# Reshaping a nanobody against a Digenea MH1 domain protein

The target is an MH1 domain-containing protein from Digenea: MLDVNARCSTSTEFNYPALNGSLGWKQGDEEGKWAQKAIETLVKKLKKRKGVLESLQYALTHPNEPSECVTIPRSLDGRIQVSHRKGFPHVIYCRVWRWPDLQTHHELRSVESCKVPFNSKEPEVCINPYHYMRIDYPGM

The starting binder is a nanobody: QVQLQESGGGLVQAGGSLRLSCAASGNTDSIDEMGWYRQAPGKEREFVAAILRGGSTSYADSVKGRFTISRDNAKNTVYLQMNSLKPEDTAVYYCASSSKKYWGQGTQVTVSS

The two are predicted to dock like this:
């Protein structure tokens, strides 16, 4: 249920409230501002494609159910630019929505059902955060 | 708080099977992933398998095709079916949340040749 009186007027915030859930981010700090820019960057990439933002919102609001891949085109080096930072997109969006302290792709493993995980050779890459698990390395 | 309790370990001959269970109790609504790690003598603890609340799974390459993780959400229990066991699978198996906030005490699995 949306609280339209408390929401920002942007169409993304009104129509896709789950995308603005910055778990663990402080309001107004540099990491929170970066996370908001990361969400805006993804929305720009996805808004031209029918139904994809709805699929992303479904995945974010139904973590107890399987969800579809949500994909973006793979760049030459596998990274995207968000503000002044470059990073792997699956790491960025896992940071934004699941683990604000996530640092490196070595902490992530894709679920078996993901058809285009980061380590595939496909022209697209999945950034659905529920298609990745955070796996500890030895010694942790 | 969450408590994790493993069971089902034991001694088995190579080629055999075991089924491990991990029962979660306490404030389990906050757990998004559960999984299994193992530690053999003289080695670092390593990932084995994990499962999300939604049923999606991931496996270490060394166990893929032989081990199956599953969960029963009504019982807050995760299972690891281990088939075609090898002496290399000998280890203490630990149930954990994927965030490593909670660990079980471990259950010994010994595979003899």
């Amino acid at each position: 249920m949306l609280d339209v009186n408390a929401r920002c007027s942007t169409s993304t915030e009104f129509n896709y409230p789950a995308l603005n859930g910055s778990l663990g981010w402080k309001q107004g700090d540099e990491e929170g501002k970066w996370a908001q820019k990361a969400i805006e960057t993804l929305v720009k990439k996805l808004k031209k494609r029918k139904g994809v933002l709805e699929s992303l919102q479904y995945a974010l609001t139904h973590p107890n159910e399987p969800s579809e891949c949500v994909t973006i085109p793979r760049s030459l080096d596998g990274r995207i630019q968000v503000s002044h930072r470059k990073g792997f997109p699956h790491v960025i969006y896992c940071r934004v929505w699941r683990w604000p302290d996530l640092q490196t792709h070595h902490e992530l493993r894709s679920v078996e059902s993901c058809k285009v995980p980061f380590n595939s050779k496909e022209p697209e890459v999945c950034i659905n955060p529920y298609h990745y698990m955070r796996i500890d390395y030895p010694g942790m | 708080q969450v408590q994790l309790q493993e069971s089902g370990g034991g001694l088995v001959q190579a080629g055999g099977s075991l089924r491990l269970s991990c029962a979660a109790s306490g404030n389990t609504d906050s757990i998004d992933e559960m999984g299994w790690y193992r530690q053999a003598p003289g080695k670092e603890r390593e990932f084995v398998a994990a499962i999300l609340r939604g049923g999606s799974t991931s496996y270490a390459d060394s166990v893929k095709g032989r081990f199956t993780i599953s969960r029963d959400n009504a019982k807050n229990t995760v299972y690891l079916q281990m088939n075609s066991l090898k002496p290399e699978d000998t280890a203490v198996y630990y149930c954990a949340s994927s965030s490593k906030k909670y660990w079980g005490q471990g259950t010994q699995v010994t595979v003899s040749s």

The site spans the target's helical Arg98, strand residues including Arg109, Met133 and Arg134, and loop residues including Asn64, Glu112 and Asp136. The nanobody, numbered sequentially along its chain, meets it with all three CDR loops and some framework. Structures and binding effects here are computed rather than measured, and could be mistaken. Each round modifies the parent, the best design so far.

## The CDR loops, from Arg98 to Asp136

Round 1 makes Asp32Tyr/Leu52Ile/Arg53Asn, and the predicted effect is strongly negative. In the parent, CDR1's Asp32 forms a salt bridge with target Arg98, while CDR2's Leu52 rests on target Met133 and Arg53 hydrogen-bonds to target Asn64. The variant has no reliable pose. Removing the charge pair could hurt, but no single replacement can be blamed.

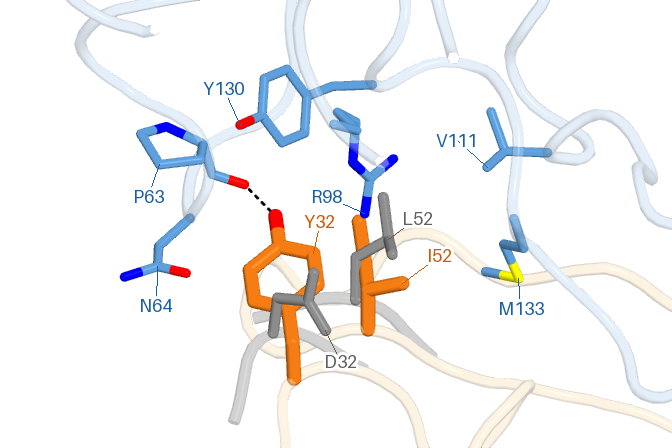
Asp32Tyr and Leu52Ile near target Arg98 and Met133, with old side chains gray, new ones orange and target residues blue. These views use one predicted model apiece and draw its polar contacts as dashes; the description keeps to bonds found in a majority of the models.

Round 2, Ser99Tyr/Lys100Gly in CDR3, ranks far worse. Ser99 had no stable partner, whereas tyrosine lies against target Trp99 and Arg134. Glycine largely gives up the lysine's contact with target Asp136, which framework Tyr37 and Arg45 now engage. These plausible-looking contacts do not explain the drop.

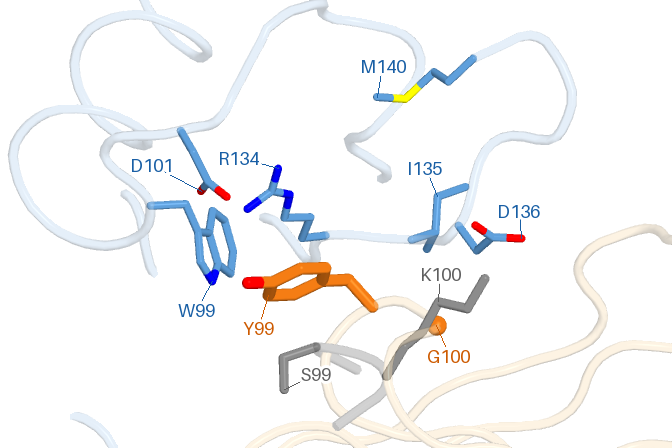
Ser99Tyr/Lys100Gly with target Trp99, Arg134 and Asp136.

## The surface around Met133

In round 3, Ala50Trp/Ser58Thr is expected to reduce affinity sharply. Both original CDR2 residues sit against target Met133, and Ser58 also touches target Arg109 and hydrogen-bonds to the backbone of target Ser110. The model cannot place the variant with confidence, perhaps because tryptophan needs far more room than alanine.

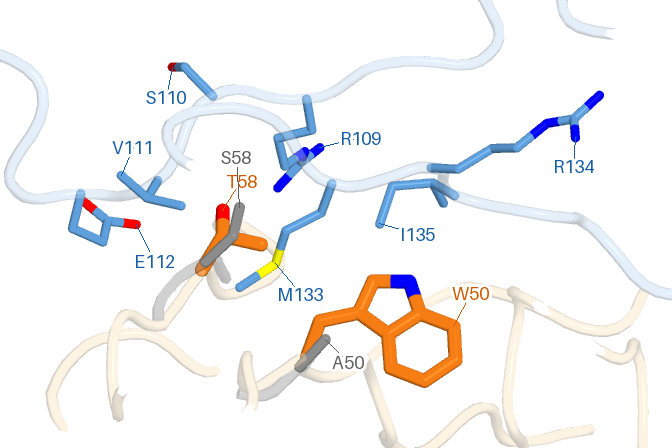
Ala50Trp/Ser58Thr beside target Arg109, Ser110 and Met133.

Round 4 tries Glu33Ile/Ala50Tyr, for a large predicted loss. CDR1's Glu33 had paired with target Arg98 and, like Ala50, leaned on target Met133. No dependable complex emerges, and either the missing charge or the added bulk could be responsible.

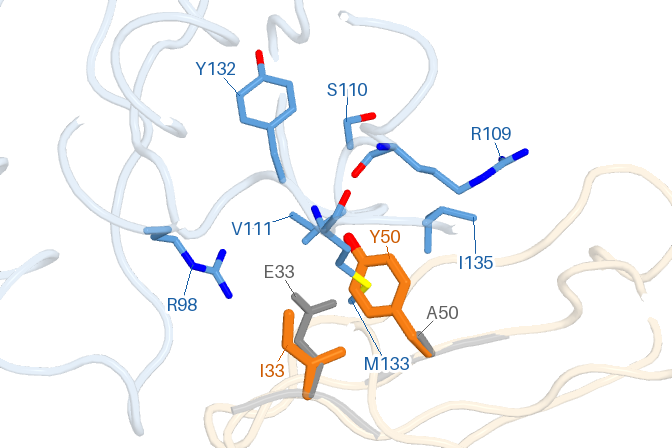
Glu33Ile/Ala50Tyr overlaid on the parent's pose, near target Arg98 and Met133.

Glu33Leu alone, in round 5, is predicted to impair binding severely. Leucine could in principle cover target Met133, but it cannot form a salt bridge with target Arg98. With the pose again uncertain, the inference is that this position needs its carboxylate, since neither hydrophobic substitute has fared well.

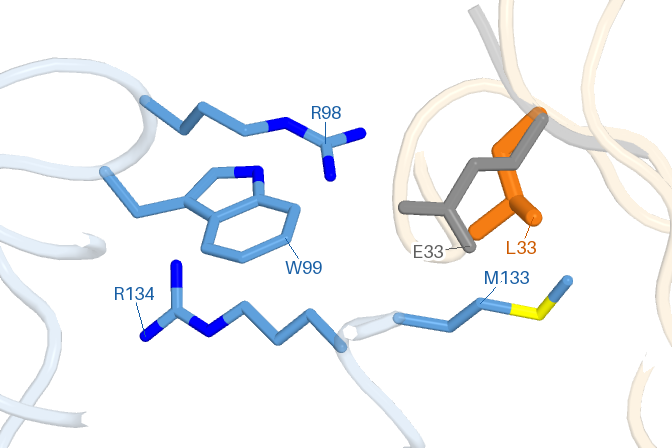
Glu33Leu overlaid on the parent's pose, with target Arg98 and Met133.

## CDR2 along Glu112, CDR3 beside Arg134

Round 6 brings Arg53Gln/Ser58Tyr/Tyr59Leu and ranks much worse. The original residues hydrogen-bond along the target: Arg53 to Asn64, Ser58 to Ser110, and Tyr59, through its backbone, to Arg109 and Glu112. The variant's placement is unresolved, so crowding by the new tyrosine is only one possibility.

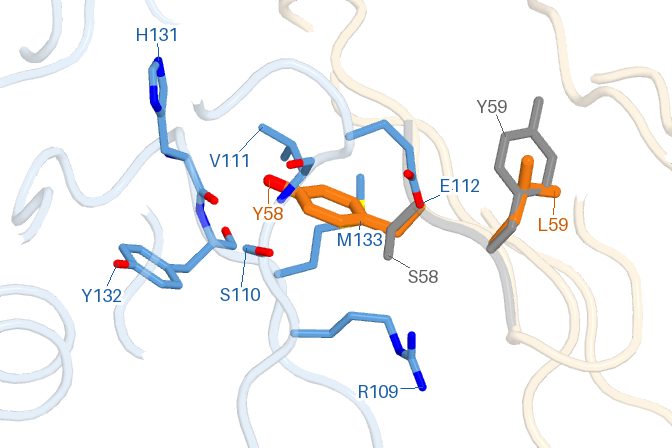
Ser58Tyr and Tyr59Leu overlaid on the parent's pose, along target Arg109 to Glu112.

Round 7 combines Tyr59Arg/Ser99Tyr/Lys100Gly, a predicted gain that makes it the new parent. Arg59 keeps the backbone hydrogen bonds and adds a salt bridge to target Glu112, while framework Lys64 loses its own. Tyr99 lies against target Trp99, Arg134 and Ile135, hydrogen-bonding to the arginine. As Gly100 withdraws, framework Tyr37 and Arg45 again take up target Asp136.

Only Tyr59Arg separates this design from round 2, so it accounts for the turnaround in this background, probably by placing a positive charge beside the target's glutamate.

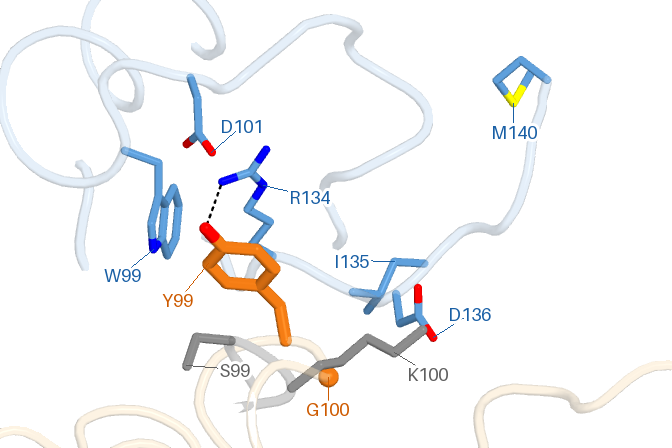
Ser99Tyr and Lys100Gly among target Trp99, Arg134, Ile135 and Asp136.

With Tyr99Asn in round 8, the predicted effect is neutral, and the parent stays. Asparagine only grazes target Arg134, giving up the ring's packing and hydrogen bond, and framework Arg45 loses its salt bridge to target Asp136. The tyrosine's contacts apparently add less than their appearance suggests.

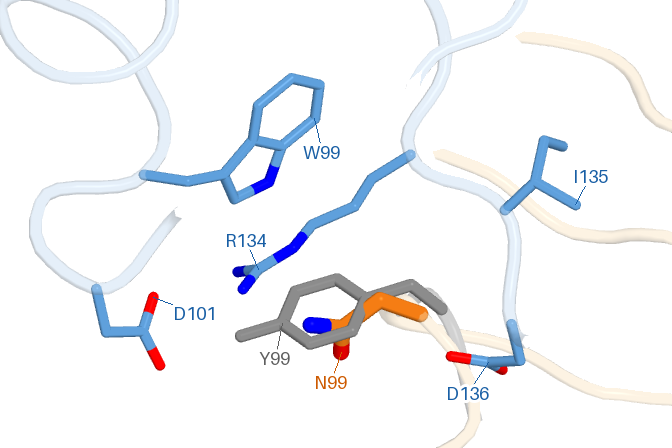
Tyr99Asn near target Trp99 and Arg134.

Round 9, Asp32Tyr/Ser58Thr/Arg59Ser, is expected to reduce affinity greatly. It removes the binder's charges at 32 and 59, which paired with target Arg98 and Glu112, and adds a branch where Ser58 hydrogen-bonded to target Arg109 and Ser110. No trustworthy pose remains. The lost salt bridges are likely suspects, though neither is tested alone.

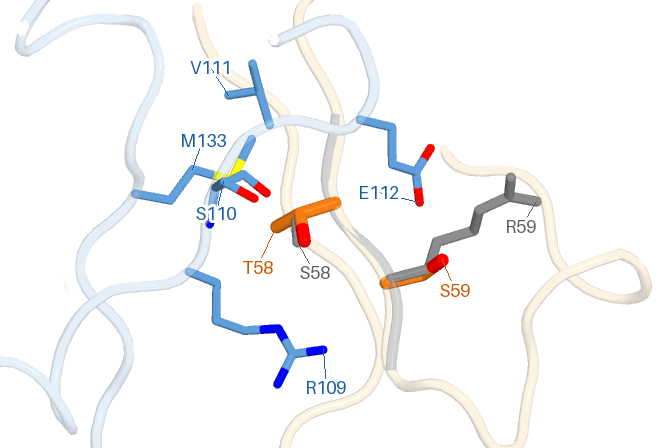
Ser58Thr and Arg59Ser overlaid on the parent's pose, by target Arg109, Ser110 and Glu112.

Leu52Asp/Gly54Ser/Ser58Met ranks about level in round 10 and is not kept. Asp52 still touches target Met133, and Ser54 settles against target Asn64 and Glu65, which glycine only brushed. Met58 trades serine's hydrogen bonds for packing on target Arg109, Met133 and Ile135, while framework Tyr37 and Arg45 release target Asp136. Gains and losses may cancel, but position 58 can evidently hold a longer, flexible side chain in this combination.

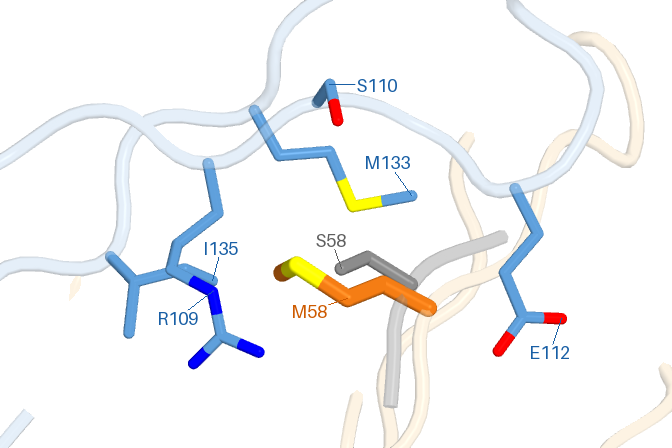
Ser58Met with target Arg109, Met133 and Ile135.

Round 11 introduces Ser56Gly/Tyr99Ile, which is predicted to improve binding and becomes the parent. Glycine nearly vacates serine's contact with target Val111, and the binder's Leu52 now reaches that valine, a good hydrophobic match. Ile99 packs along target Arg134, Ile135 and Asp136, without tyrosine's hydrogen bond or its contact with target Trp99. Either replacement could supply the benefit.

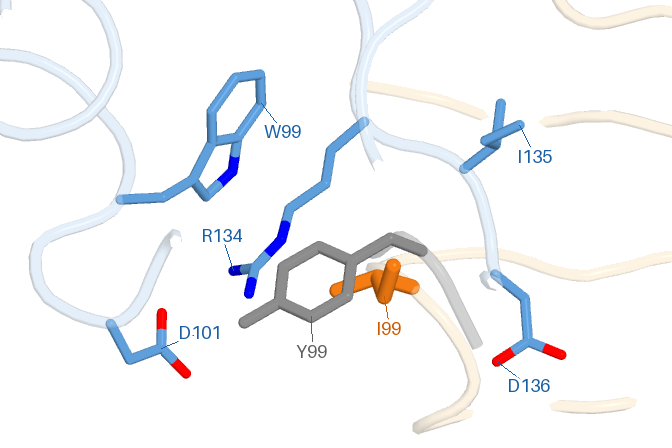
Tyr99Ile alongside target Arg134, Ile135 and Asp136.

Thr57Ser, in round 12, gives a large predicted loss. Thr57 makes a backbone-to-backbone hydrogen bond with target Glu112, which serine could also make, yet the variant has no convincing pose. The contact does not explain this. Threonine's branched side chain may help hold the backbone in an extended shape.

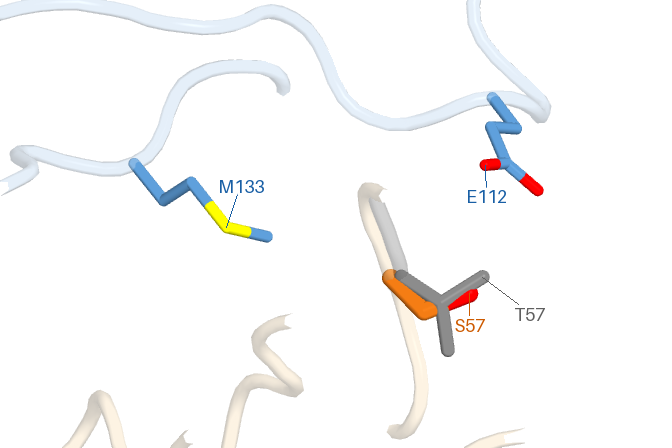
Thr57Ser overlaid on the parent's pose, next to target Glu112 and Met133.

## Met133 and the flanking loops

For round 13's Ala50Val/Gly100Leu, the predicted effect is heavily negative. Ala50 sat against target Met133, Gly100 had no lasting contact, and the variant cannot be placed reliably. Every enlargement of position 50 has now ranked far worse, suggesting a tight space, although each came with another replacement.

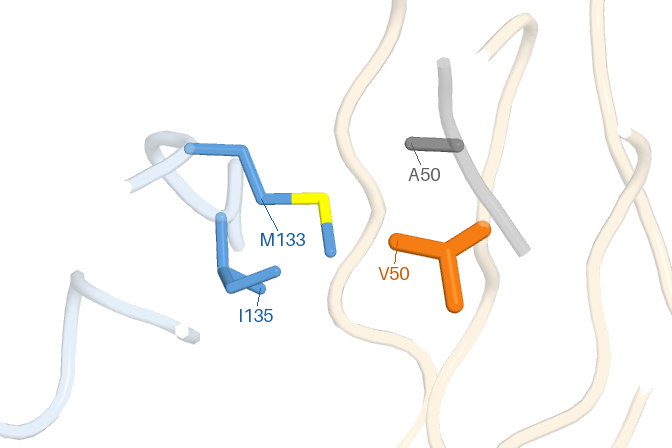
Ala50Val near target Met133 and Ile135.

Round 14 makes Ile99His, which is expected to enhance affinity and is carried forward. Histidine keeps the packing on target Arg134 and Ile135 but leaves target Asp136. Elsewhere, the binder's Arg59 gains packing on target Glu112, and Gly54 loses a backbone hydrogen bond to target Pro63. A compact polar ring may suit this partly charged surface, though the contacts offer no clear explanation.

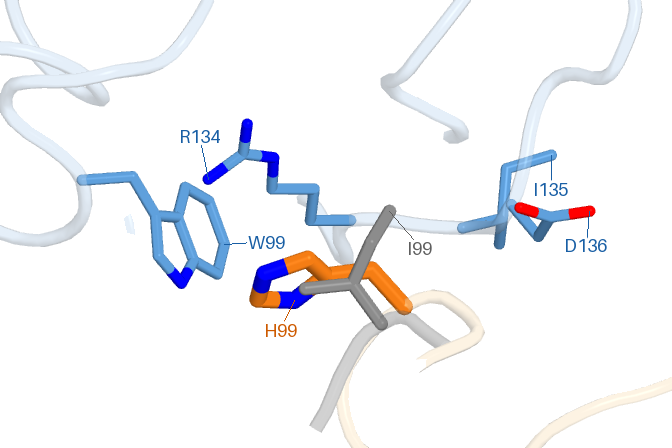
Ile99His beside target Arg134 and Ile135.

Round 15, Gly54Lys/Gly100Ser, ranks far worse. Lys54 reaches target Asn64 and Ser100 meets target Asp136, where the glycines made only glancing contact. However, the binder's Arg45 loses its salt bridge to target Asp136, Arg59 its packing on target Glu112, and His99 its contact with target Ile135. The added side chains may shift the binder enough to loosen other contacts.

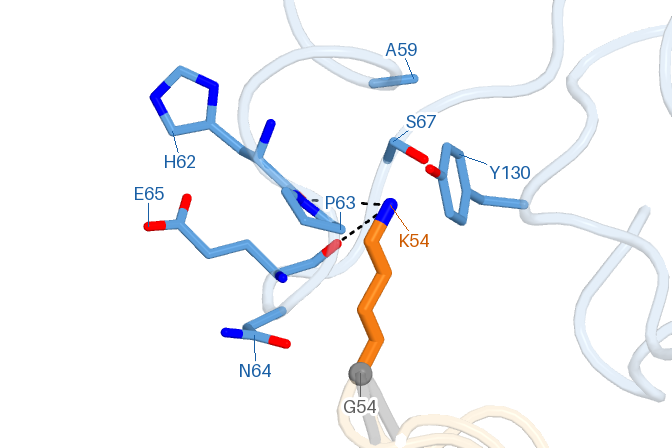
Gly54Lys by target Pro63, Asn64 and Glu65.

## The whole interface

The best design is round 14's, carrying Ser56Gly/Tyr59Arg/Ser99His/Lys100Gly. It ranks far better than the start, and its interface is predicted with confidence.

Its sequence is: QVQLQESGGGLVQAGGSLRLSCAASGNTDSIDEMGWYRQAPGKEREFVAAILRGGGTSRADSVKGRFTISRDNAKNTVYLQMNSLKPEDTAVYYCASSHGKYWGQGTQVTVSS

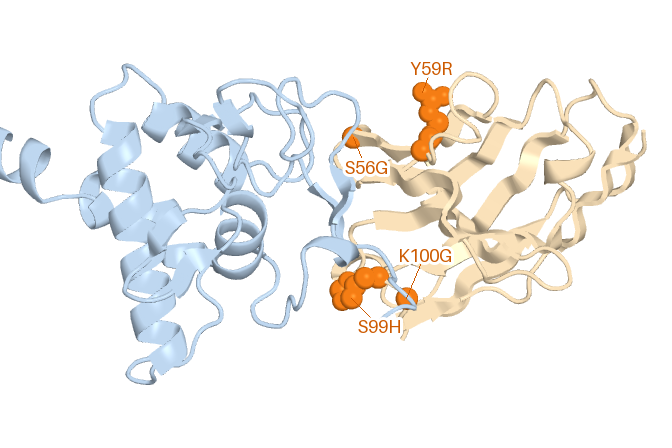
The final complex, with the target pale blue, the binder pale orange and side chains that differ from the start as orange spheres.

The predictions favor a hydrophobic center ringed by complementary charges. The binder's Ala50 and Leu52 cover target Met133, and framework Phe47 rests on target Arg109 and Ile135. Around them, the binder's Asp32 pairs with target Arg98, Arg59 with target Glu112, and Arg45 with target Asp136, which framework Tyr37 and Trp103 also contact.

In CDR2, the predictions favor Thr57, Ser58 and Arg59 hydrogen-bonding along target Arg109 to Glu112. In CDR3, histidine is the preferred residue tried at 99, against target Arg134 and Ile135. Glycines at 56 and 100 belong to the best combination, though neither was tested alone.

The clearest things to avoid are serine at binder position 57 and a hydrophobic replacement for Glu33, even though that glutamate shows no steady contact in the final model. Bulk at 50, tyrosine at 32, threonine or tyrosine at 58, and Lys54 with Ser100 also look unfavorable, on the weaker evidence of combined replacements.